A binder for this site on the DUF3630 family protein from Leptospira gomenensis faced a mixed surface, with greasy and charged side chains interspersed across strands and loops. Covering nonpolar groups is generally favorable, but stripping water from the charges beside them is costly unless they find new partners.

The target sequence: MQKYSWYRNEKGIYLCLSEYDSYDSFDEALDLIYKLLNCSFTEPIDAGYMKISDFNYEEEKLTLVFHEDLGCSIFGSFTQEETLKKIASLLPELKET

The starting antibody Fv: VH: QVQLVQSGAEVKKPGASVKVSCKVSGYSLSDRNMHWVRQAPGKGLEWMGGFLAQFDVPIYAQKFQGRVTMTEDTSTDTAYMELSSLRSEDTAVYYCATSDLSVELLAQFGPWGQGTLVTVSS VL: QSVVTQPPSVSAAPGQKVTISCSGSSSNIGRYDVSWYQQLPGTAPKLLIYDNNKRPSGIPDRFSGSKSGTSATLGITGLQTGDEADYYCGTRESGSFDLVFGGGTKLTVL

Backbone model:
Amino acid sequence: MQKYSWYRNEKGIYLCLSEYDSYDSFDEALDLIYKLLNCSFTEPIDAGYMKISDFNYEEEKLTLVFHEDLGCSIFGSFTQEETLKKIASLLPELKET
Amino acid sequence: QVQLVQSGAEVKKPGASVKVSCKVSGYSLSDRNMHWVRQAPGKGLEWMGGFLAQFDVPIYAQKFQGRVTMTEDTSTDTAYMELSSLRSEDTAVYYCATSDLSVELLAQFGPWGQGTLVTVSS
Amino acid sequence: QSVVTQPPSVSAAPGQKVTISCSGSSSNIGRYDVSWYQQLPGTAPKLLIYDNNKRPSGIPDRFSGSKSGTSATLGITGLQTGDEADYYCGTRESGSFDLVFGGGTKLTVL
């Protein structure tokens, strides 16, 4: 099982975090990114079916988002694809369950 | 050069619905969040909800949950707010206003539309 | 009634200084930045101050803002008759999208 997957729409690129696919896992995903990247997050906005929080990595703003259809994902613009790929390479390996 | 132009005044009876439009020019509707704020005659400003453009979803103030629908048509750069089950207390000027896509700047509104008076009378 | 409060009115003579307060709690002003809006009679609100104390381009420096604890203050010096308007503070409420405005303050320039 891959540790991540990609989703793209006309707004940008989502790096979907495979193990973090529920509303309750947002705080766990946030903690993972904090530990991996040593970055701080804005206070999350919680709309019940969606949570969002911004963070900065290498002077670029990115957004951690939970959405029922995508799980937890890191969102960026099309110009941030290389930054998202760098983050993906740092994600811990997933084990099959 | 940046403008938000709203649809004209409306007179409605209690129990009806109203749909107010807000057409953006000078930049794309998808580049900013859109909020709806109303103001009853002689009263203050009241936030009704907003549309998060990055994620294509609306977020409604709890008071209006179940009565309001906010949508956007990016092909015409037009935002819509529909309020149902109107009461006399809903008589107000309804404004659209934008904010930056950044979560940190979400509550900084501007530019604003000119406002749409909705009068609810029997 | 608004969870963020403002005096209903203030007045001062042309050329004088006035301040308008905006009082909240730890769940709003104590946590989030404050914006100020000017609403001239018969017009839409206009952003006057953002991030507690910053002015957008085109806003003269006689308008200032500050925040301390759970309160924010709009200051206006060199009052002009054209400053006669309603003034609103705005901020966020903790843990939600609930965006809140103060009740508004009518400034009369006498």

Every structure, gain, loss and neutral result described here was computed rather than measured. Numbering is sequential along each chain. H: and L: mark the binder's heavy and light chains, and target residues carry no prefix.

The first variant logged was H:L101F with L:S96T, and predicted affinity improved. The starting design had no reliable docking arrangement, and neither new residue, in CDR-H3 and CDR-L3 respectively, touched the target consistently, so contacts did not explain the gain. This variant became the running best.

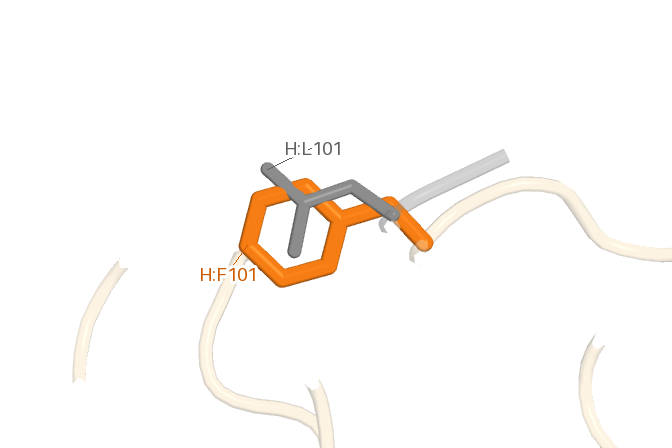
H:L101F, with no target residue near enough to draw; close-ups show old side chains in gray, new ones in orange and target residues in blue. Throughout, dashed lines are the polar contacts of just the one model drawn; the description keeps to bonds found in a majority of the models.

Grafting H:L106Q onto the running best greatly loosened its predicted grip. H:Leu106 in CDR-H3 had rested against Ile45, whereas the glutamine variant could not be placed with confidence. An amide may have suited that greasy neighbor poorly, though one contact hardly explained so large a loss. Leucine stayed.

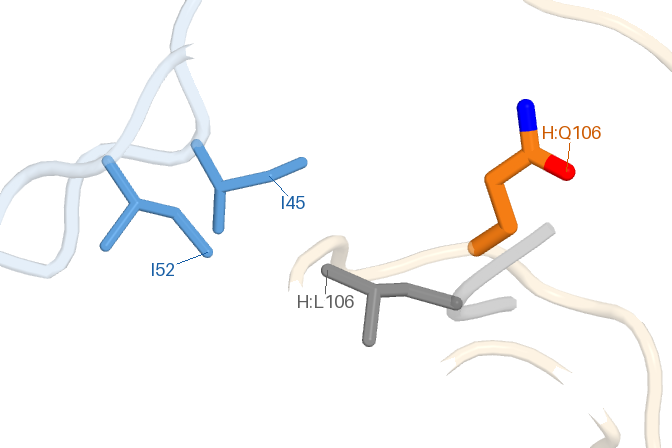
H:L106Q overlaid on the earlier pose, beside Ile45 and Ile52.

When H:D56R, H:I59V and H:V103M were modeled, the complex was severely destabilized and lost its defined arrangement. In CDR-H2, H:Asp56 had formed a salt bridge with Lys11, despite lying near Glu10, and H:Ile59 had touched Ala47. In CDR-H3, H:Val103 had nestled against Ile45, Ile52 and Asp54. Charge reversal beside Lys11 or crowding by methionine could have been responsible. None was kept.

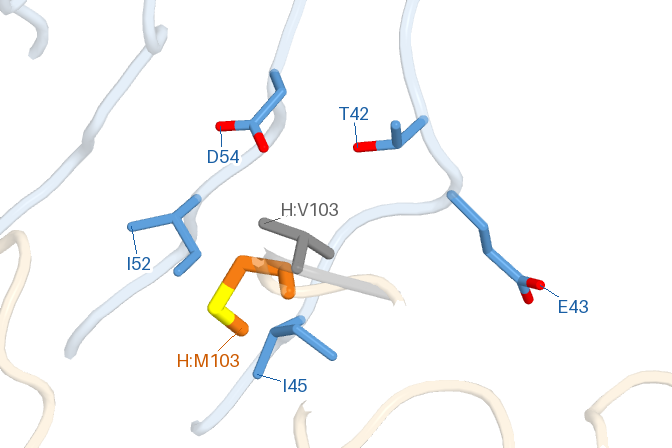
H:V103M overlaid on the earlier pose, near Ile45, Ile52 and Asp54.

The complex bearing H:A53S was predicted to be tighter than with the running best. Both residues at this CDR-H2 position made a backbone hydrogen bond to Lys11, so no new contact accounted for the gain. Serine's hydroxyl may simply have suited the polar surroundings, and it was carried forward.

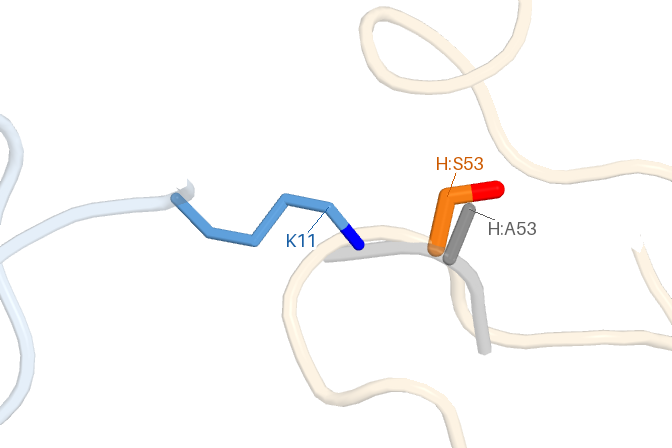
H:A53S beside Lys11.

Honestly, the mutant with H:Q54N, H:V103I and L:Y32L looked like an improvement in the predictions. H:Asn54 preserved glutamine's contact with Phe75. H:Ile103, one carbon larger than valine, traded Thr42 for Ser53 while keeping Ile45, Ile52 and Asp54, including a backbone hydrogen bond to the last. In CDR-L1, L:Leu32 gave up tyrosine's hydrogen bond and packing with Glu43. Elsewhere, H:Glu104 gained a salt bridge with Lys61, and L:Gly95 a backbone-to-backbone hydrogen bond with Asp46. These gains plausibly outweighed the losses, and all three mutations advanced together.

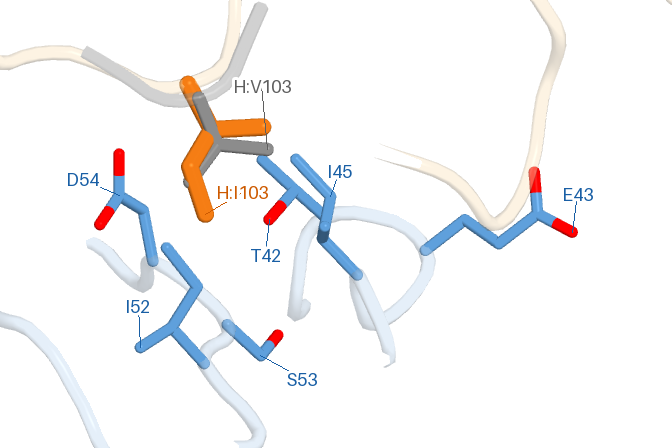
H:V103I among Thr42, Ile45, Ile52, Ser53 and Asp54.

Next logged was H:L52V with H:F55R. Predicted affinity fell sharply, leaving no dependable pose. H:Leu52 had only grazed Met50 and Ile52, but H:Phe55 had lain against Tyr14, Met50, Thr63, Val65 and Phe75. Putting a charge on this largely nonpolar face of the strands seemed the likelier cause. Both were dropped.

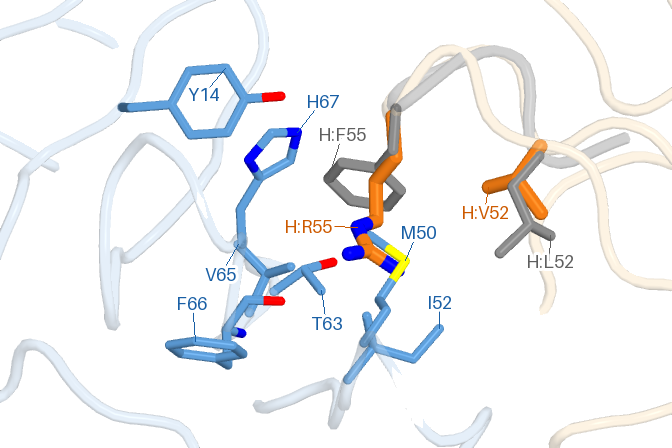
H:F55R and H:L52V overlaid on the earlier pose, near Tyr14, Met50, Ile52 and Val65.

Adding H:F55Y, H:D56E and L:R92T to the running best drastically weakened its modeled hold, and no clear binding mode emerged. Tyrosine brought a hydroxyl to the greasy patch under H:Phe55, glutamate lengthened the side chain paired with Lys11, and threonine shortened the CDR-L3 residue that had leaned on Ile45. Even conservative substitutions can upset a close fit, but their effects could not be separated. The running best stood.

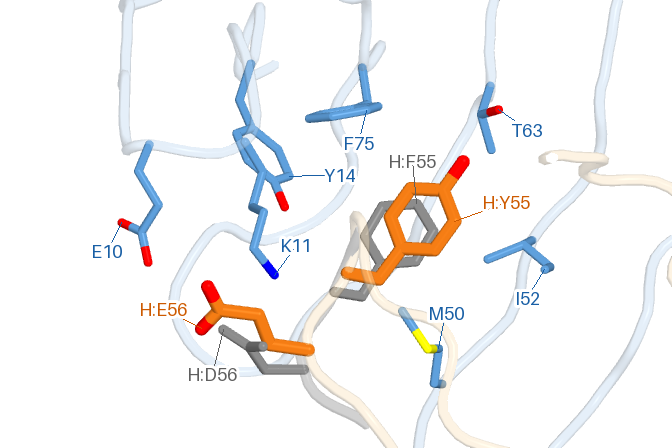
H:F55Y and H:D56E overlaid on the earlier pose, near Glu10, Lys11, Tyr14 and Phe75.

When H:N54W, H:I103Y and L:T96V were modeled, the complex was strongly destabilized and its geometry became uncertain. H:Asn54 had met Phe75, H:Ile103 had fitted against Ile45 and Ile52 through Asp54, and L:Thr96 had merely brushed Ile45. The two large rings may have needed more room than was available. The variant was set aside.

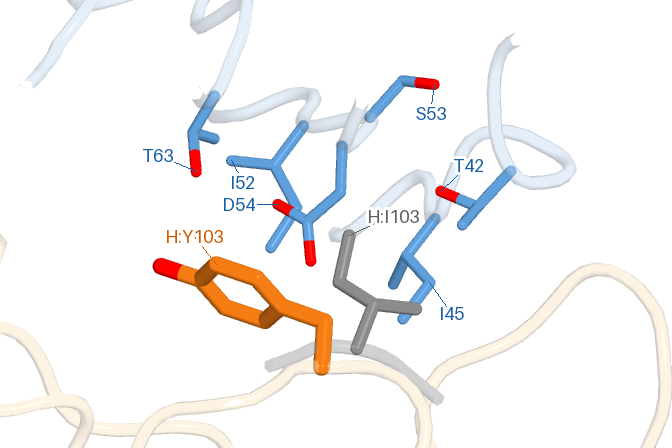
H:I103Y overlaid on the earlier pose, near Ile45, Ile52, Ser53 and Asp54.

With H:N54R, H:V57A and H:I59V, the computed complex was likely tighter than with the running best. H:Arg54 retained Phe75 and added a salt bridge to the target's Asp54 and a hydrogen bond to Thr63, as its long, positively charged side chain allowed. H:Ala57 still touched Tyr49 and Met50, while H:Val59 met Ala47 instead of Tyr49. H:Leu52 also settled against Met50, and L:Phe97 against Asp46 and Ala47. Arginine offered an attractive explanation, though this variant did not isolate it. The trio joined the running best.

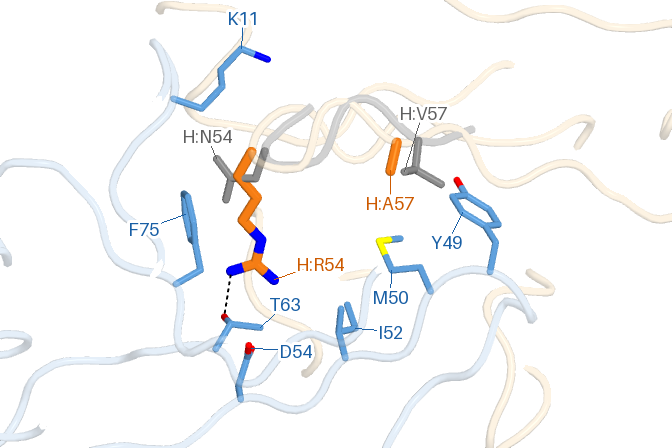
H:N54R and H:V57A with Tyr49, Met50, Asp54, Thr63 and Phe75.

Frankly, the H:D100G mutant looked like a wash in the model. Neither residue at this CDR-H3 position engaged the target steadily. Contacts of H:Leu52 with Met50 and H:Val59 with Ala47 disappeared at no evident cost, and aspartate was retained.

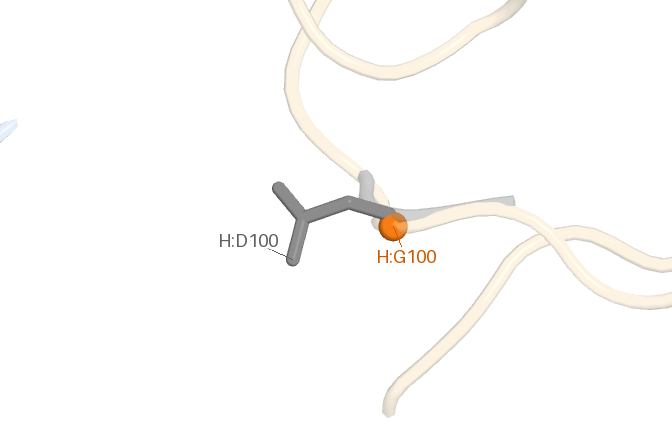
H:D100G, with no target residue near enough to draw.

The variant logged next carried H:R54N, H:S102A and L:F97L, and predicted affinity worsened. H:Asn54 kept Phe75 but lost the links to Asp54 and Thr63, while H:Ala102 touched Lys61 just as serine had. L:Phe97 had spanned Ile45, Asp46, Ala47 and Ile52, whereas leucine reached only Ile45. Several surrounding contacts also shifted. Lost polar pairing and reduced coverage could both have contributed, and nothing was adopted.

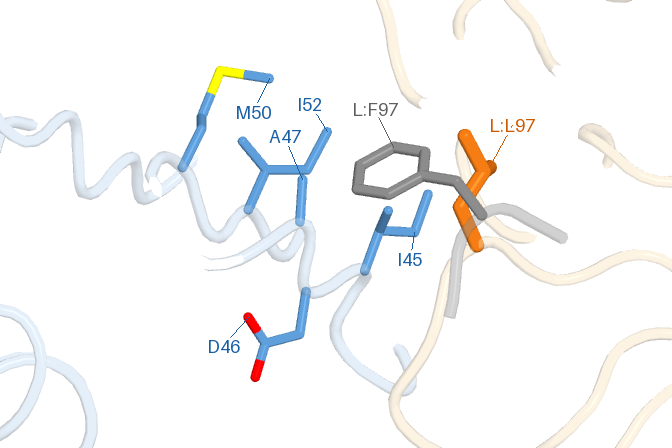
L:F97L near Ile45, Asp46, Ala47 and Ile52.

Grafting on H:D56Q, L:S94N and L:G95Y left the predicted grip far looser, without a credible pose. Neutral glutamine could not reproduce the salt bridge from H:Asp56 to Lys11. In CDR-L3, L:Ser94 had only skimmed Glu43, but L:Gly95 had bonded to the Asp46 backbone, a close approach that tyrosine might have obstructed. All three were discarded.

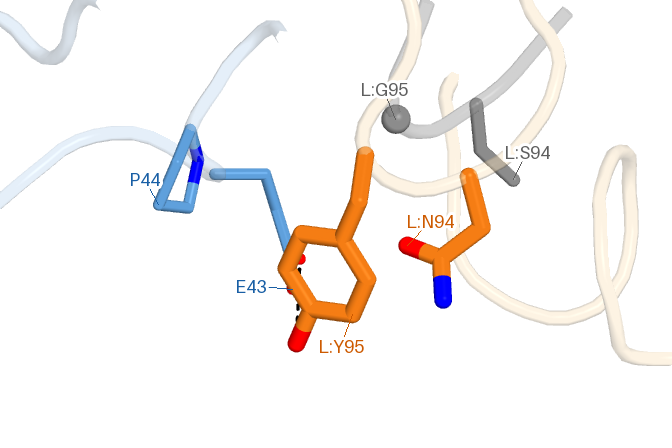
L:G95Y and L:S94N near Glu43 and Pro44.

When H:L52Q, H:S102A and L:F97L were modeled, the complex was greatly destabilized and could not be positioned reliably. The last two mutations, facing Lys61 and the Ile45 loop, had already appeared in a variant that kept its pose. Suspicion therefore fell on polar glutamine replacing H:Leu52 against Met50, although it was not tested alone. The running best was unchanged.

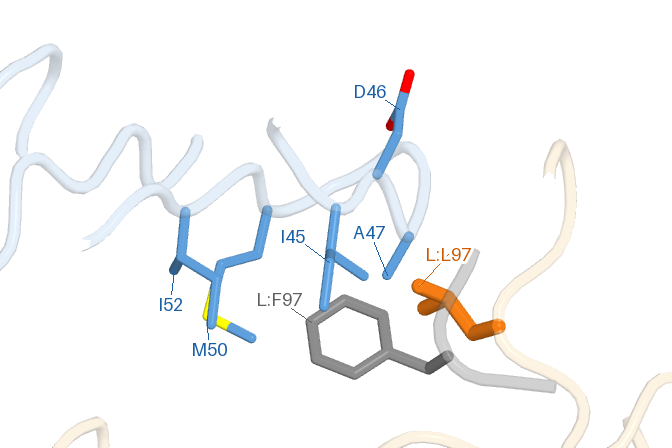
L:F97L overlaid on the earlier pose, near Ile45, Ala47, Met50 and Ile52.

The complex bearing H:R54N alone was predicted to be looser than with the running best. Asparagine still met Phe75 and made a backbone hydrogen bond to Tyr14, but surrendered the Asp54 salt bridge and Thr63 hydrogen bond. This reversal isolated arginine's benefit, probably a matter of reach and charge, and arginine stayed.

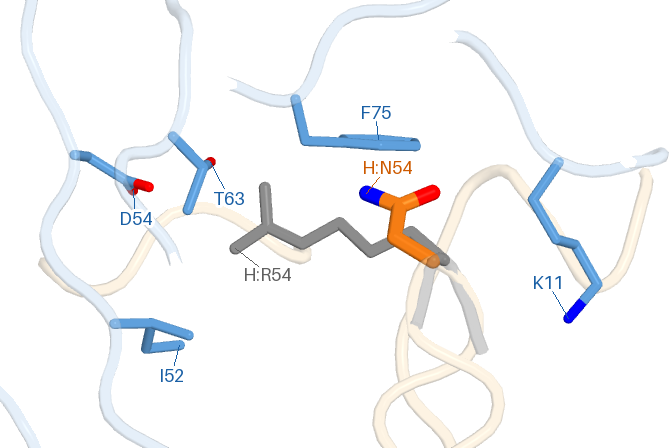
H:R54N with Asp54, Thr63 and Phe75.

Honestly, the mutant combining H:L106Y, L:L32N and L:T96L looked like a draw in the predictions. H:Leu106 and L:Leu32 had been only lightly touching Ile45 and Glu43, respectively, and their replacements made no lasting contact. L:Leu96 grazed Ile45 and Asp46 as threonine had. Elsewhere, L:Phe97 gained Met50 while H:Val59 lost Ala47. The mutated positions appeared peripheral in this design, and the changes were not kept.

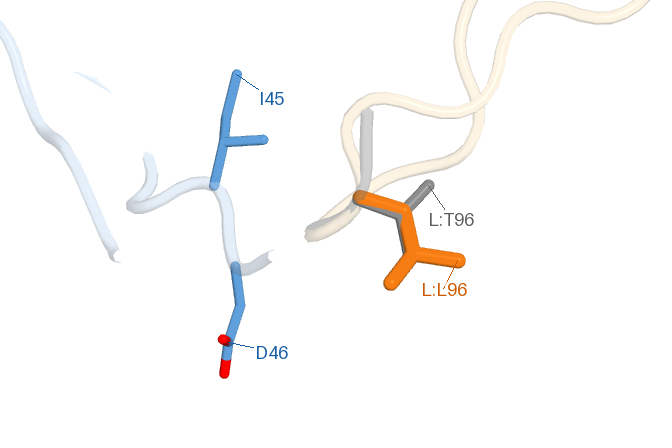
L:T96L beside Ile45 and Asp46.

H:S30G, H:I103P and H:E104Y were logged together. Computed affinity dropped steeply, and no trustworthy pose remained. Glycine removed the CDR-H1 side chain that had touched Lys11, and tyrosine removed the charge paired with Lys61. Proline, which restricts the backbone and lacks an amide hydrogen, may have disrupted both the packing of H:Ile103 and its hydrogen bond to Asp54. None went forward.

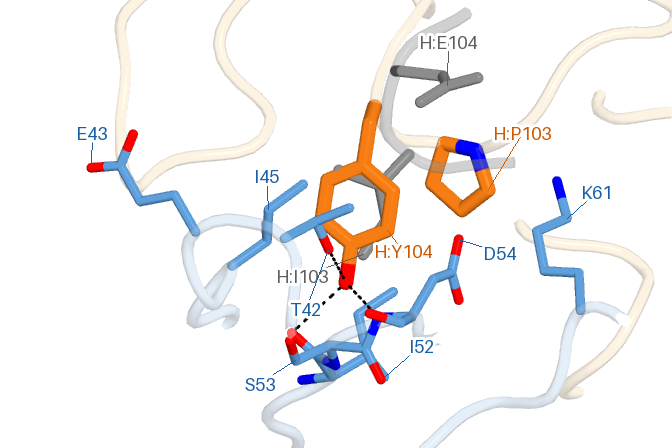
H:I103P and H:E104Y overlaid on the earlier pose, near Ile45, Ile52, Asp54 and Lys61.

Introducing H:F101L, H:I103A and L:R92M into the running best loosened its modeled grip. H:Ala103 kept the backbone hydrogen bond to Asp54 but lost all of isoleucine's packing. H:Leu101 gave up only a faint contact with Lys61, and L:Met92 still lay against Ile45. Contacts elsewhere with Met50, Tyr14 and Asp46 also lapsed. An underfilled space at H:Ala103 was a plausible but unisolated cause, and the variant was dropped.

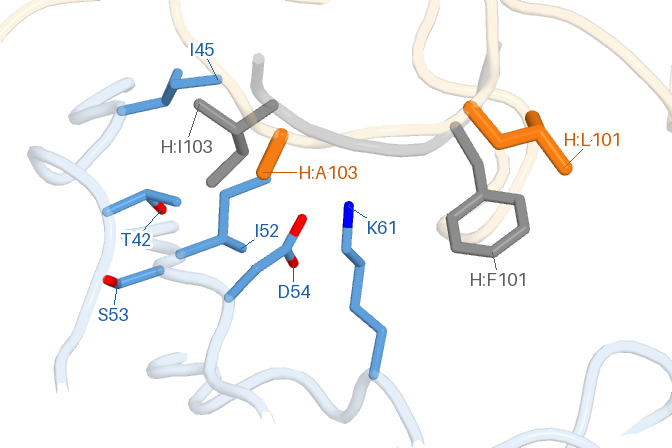
H:I103A and H:F101L near Ile45, Ile52, Asp54 and Lys61.

When H:R54P, H:E104Q and L:S94R were modeled, the complex was severely destabilized, with no settled arrangement. The heavy-chain mutations removed the charged partners of Asp54 and Lys61, and proline may also have distorted CDR-H2. Arginine in place of L:Ser94, near Glu43, evidently did not compensate. These mutations were rejected.

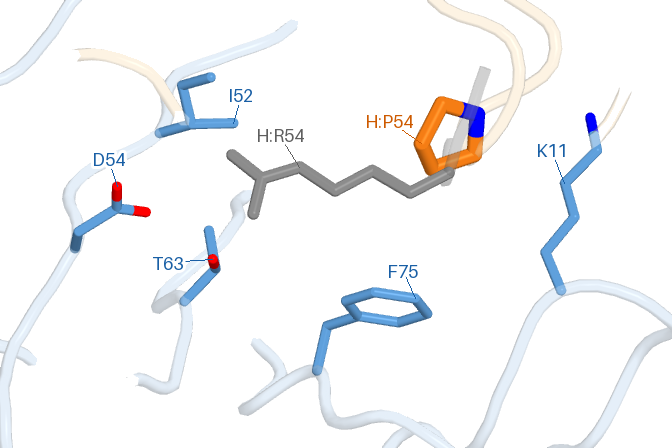
H:R54P overlaid on the earlier pose, near Asp54, Thr63 and Phe75.

The best design overall thus carried H:A53S, H:Q54R, H:V57A, H:I59V, H:L101F, H:V103I, L:Y32L and L:S96T. It was predicted to bind far better than the start, through a confidently modeled interface.

Its sequence: VH: QVQLVQSGAEVKKPGASVKVSCKVSGYSLSDRNMHWVRQAPGKGLEWMGGFLSRFDAPVYAQKFQGRVTMTEDTSTDTAYMELSSLRSEDTAVYYCATSDFSIELLAQFGPWGQGTLVTVSS VL: QSVVTQPPSVSAAPGQKVTISCSGSSSNIGRLDVSWYQQLPGTAPKLLIYDNNKRPSGIPDRFSGSKSGTSATLGITGLQTGDEADYYCGTRESGTFDLVFGGGTKLTVL

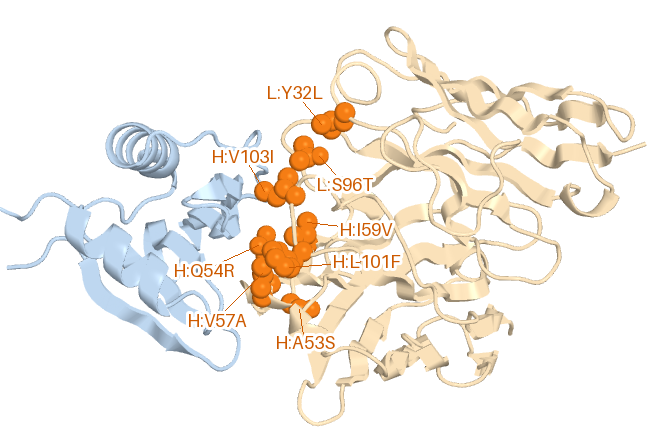
The whole final complex, with the target pale blue, the binder pale orange and side chains that differ from the start as orange spheres.

The predictions favored a nonpolar center surrounded by matched charges. At the center, H:Phe55 covered the strand face around Tyr14, Met50, Val65 and Phe75, branched H:Ile103 fitted against Ile45 and Ile52, and aromatic L:Phe97 spanned the loop from Ile45 to Ala47. Around them, a long positive side chain at H:Arg54 reached Asp54 and Thr63, while acidic H:Asp56 and H:Glu104 paired with Lys11 and Lys61. L:Arg31 paired with Glu43 but was never varied. Small H:Ser53 and L:Gly95 supplied backbone hydrogen bonds.

Among these choices, only H:Ser53 and H:Arg54 were supported by single mutations, and the rest were inferred from contacts and combined changes. With that caution, the predictions argued against adding polarity at H:Phe55 or H:Leu52, placing glutamine at H:Leu106, markedly shrinking or enlarging H:Ile103, crowding L:Gly95, putting proline at contact positions, or removing the charges that formed salt bridges.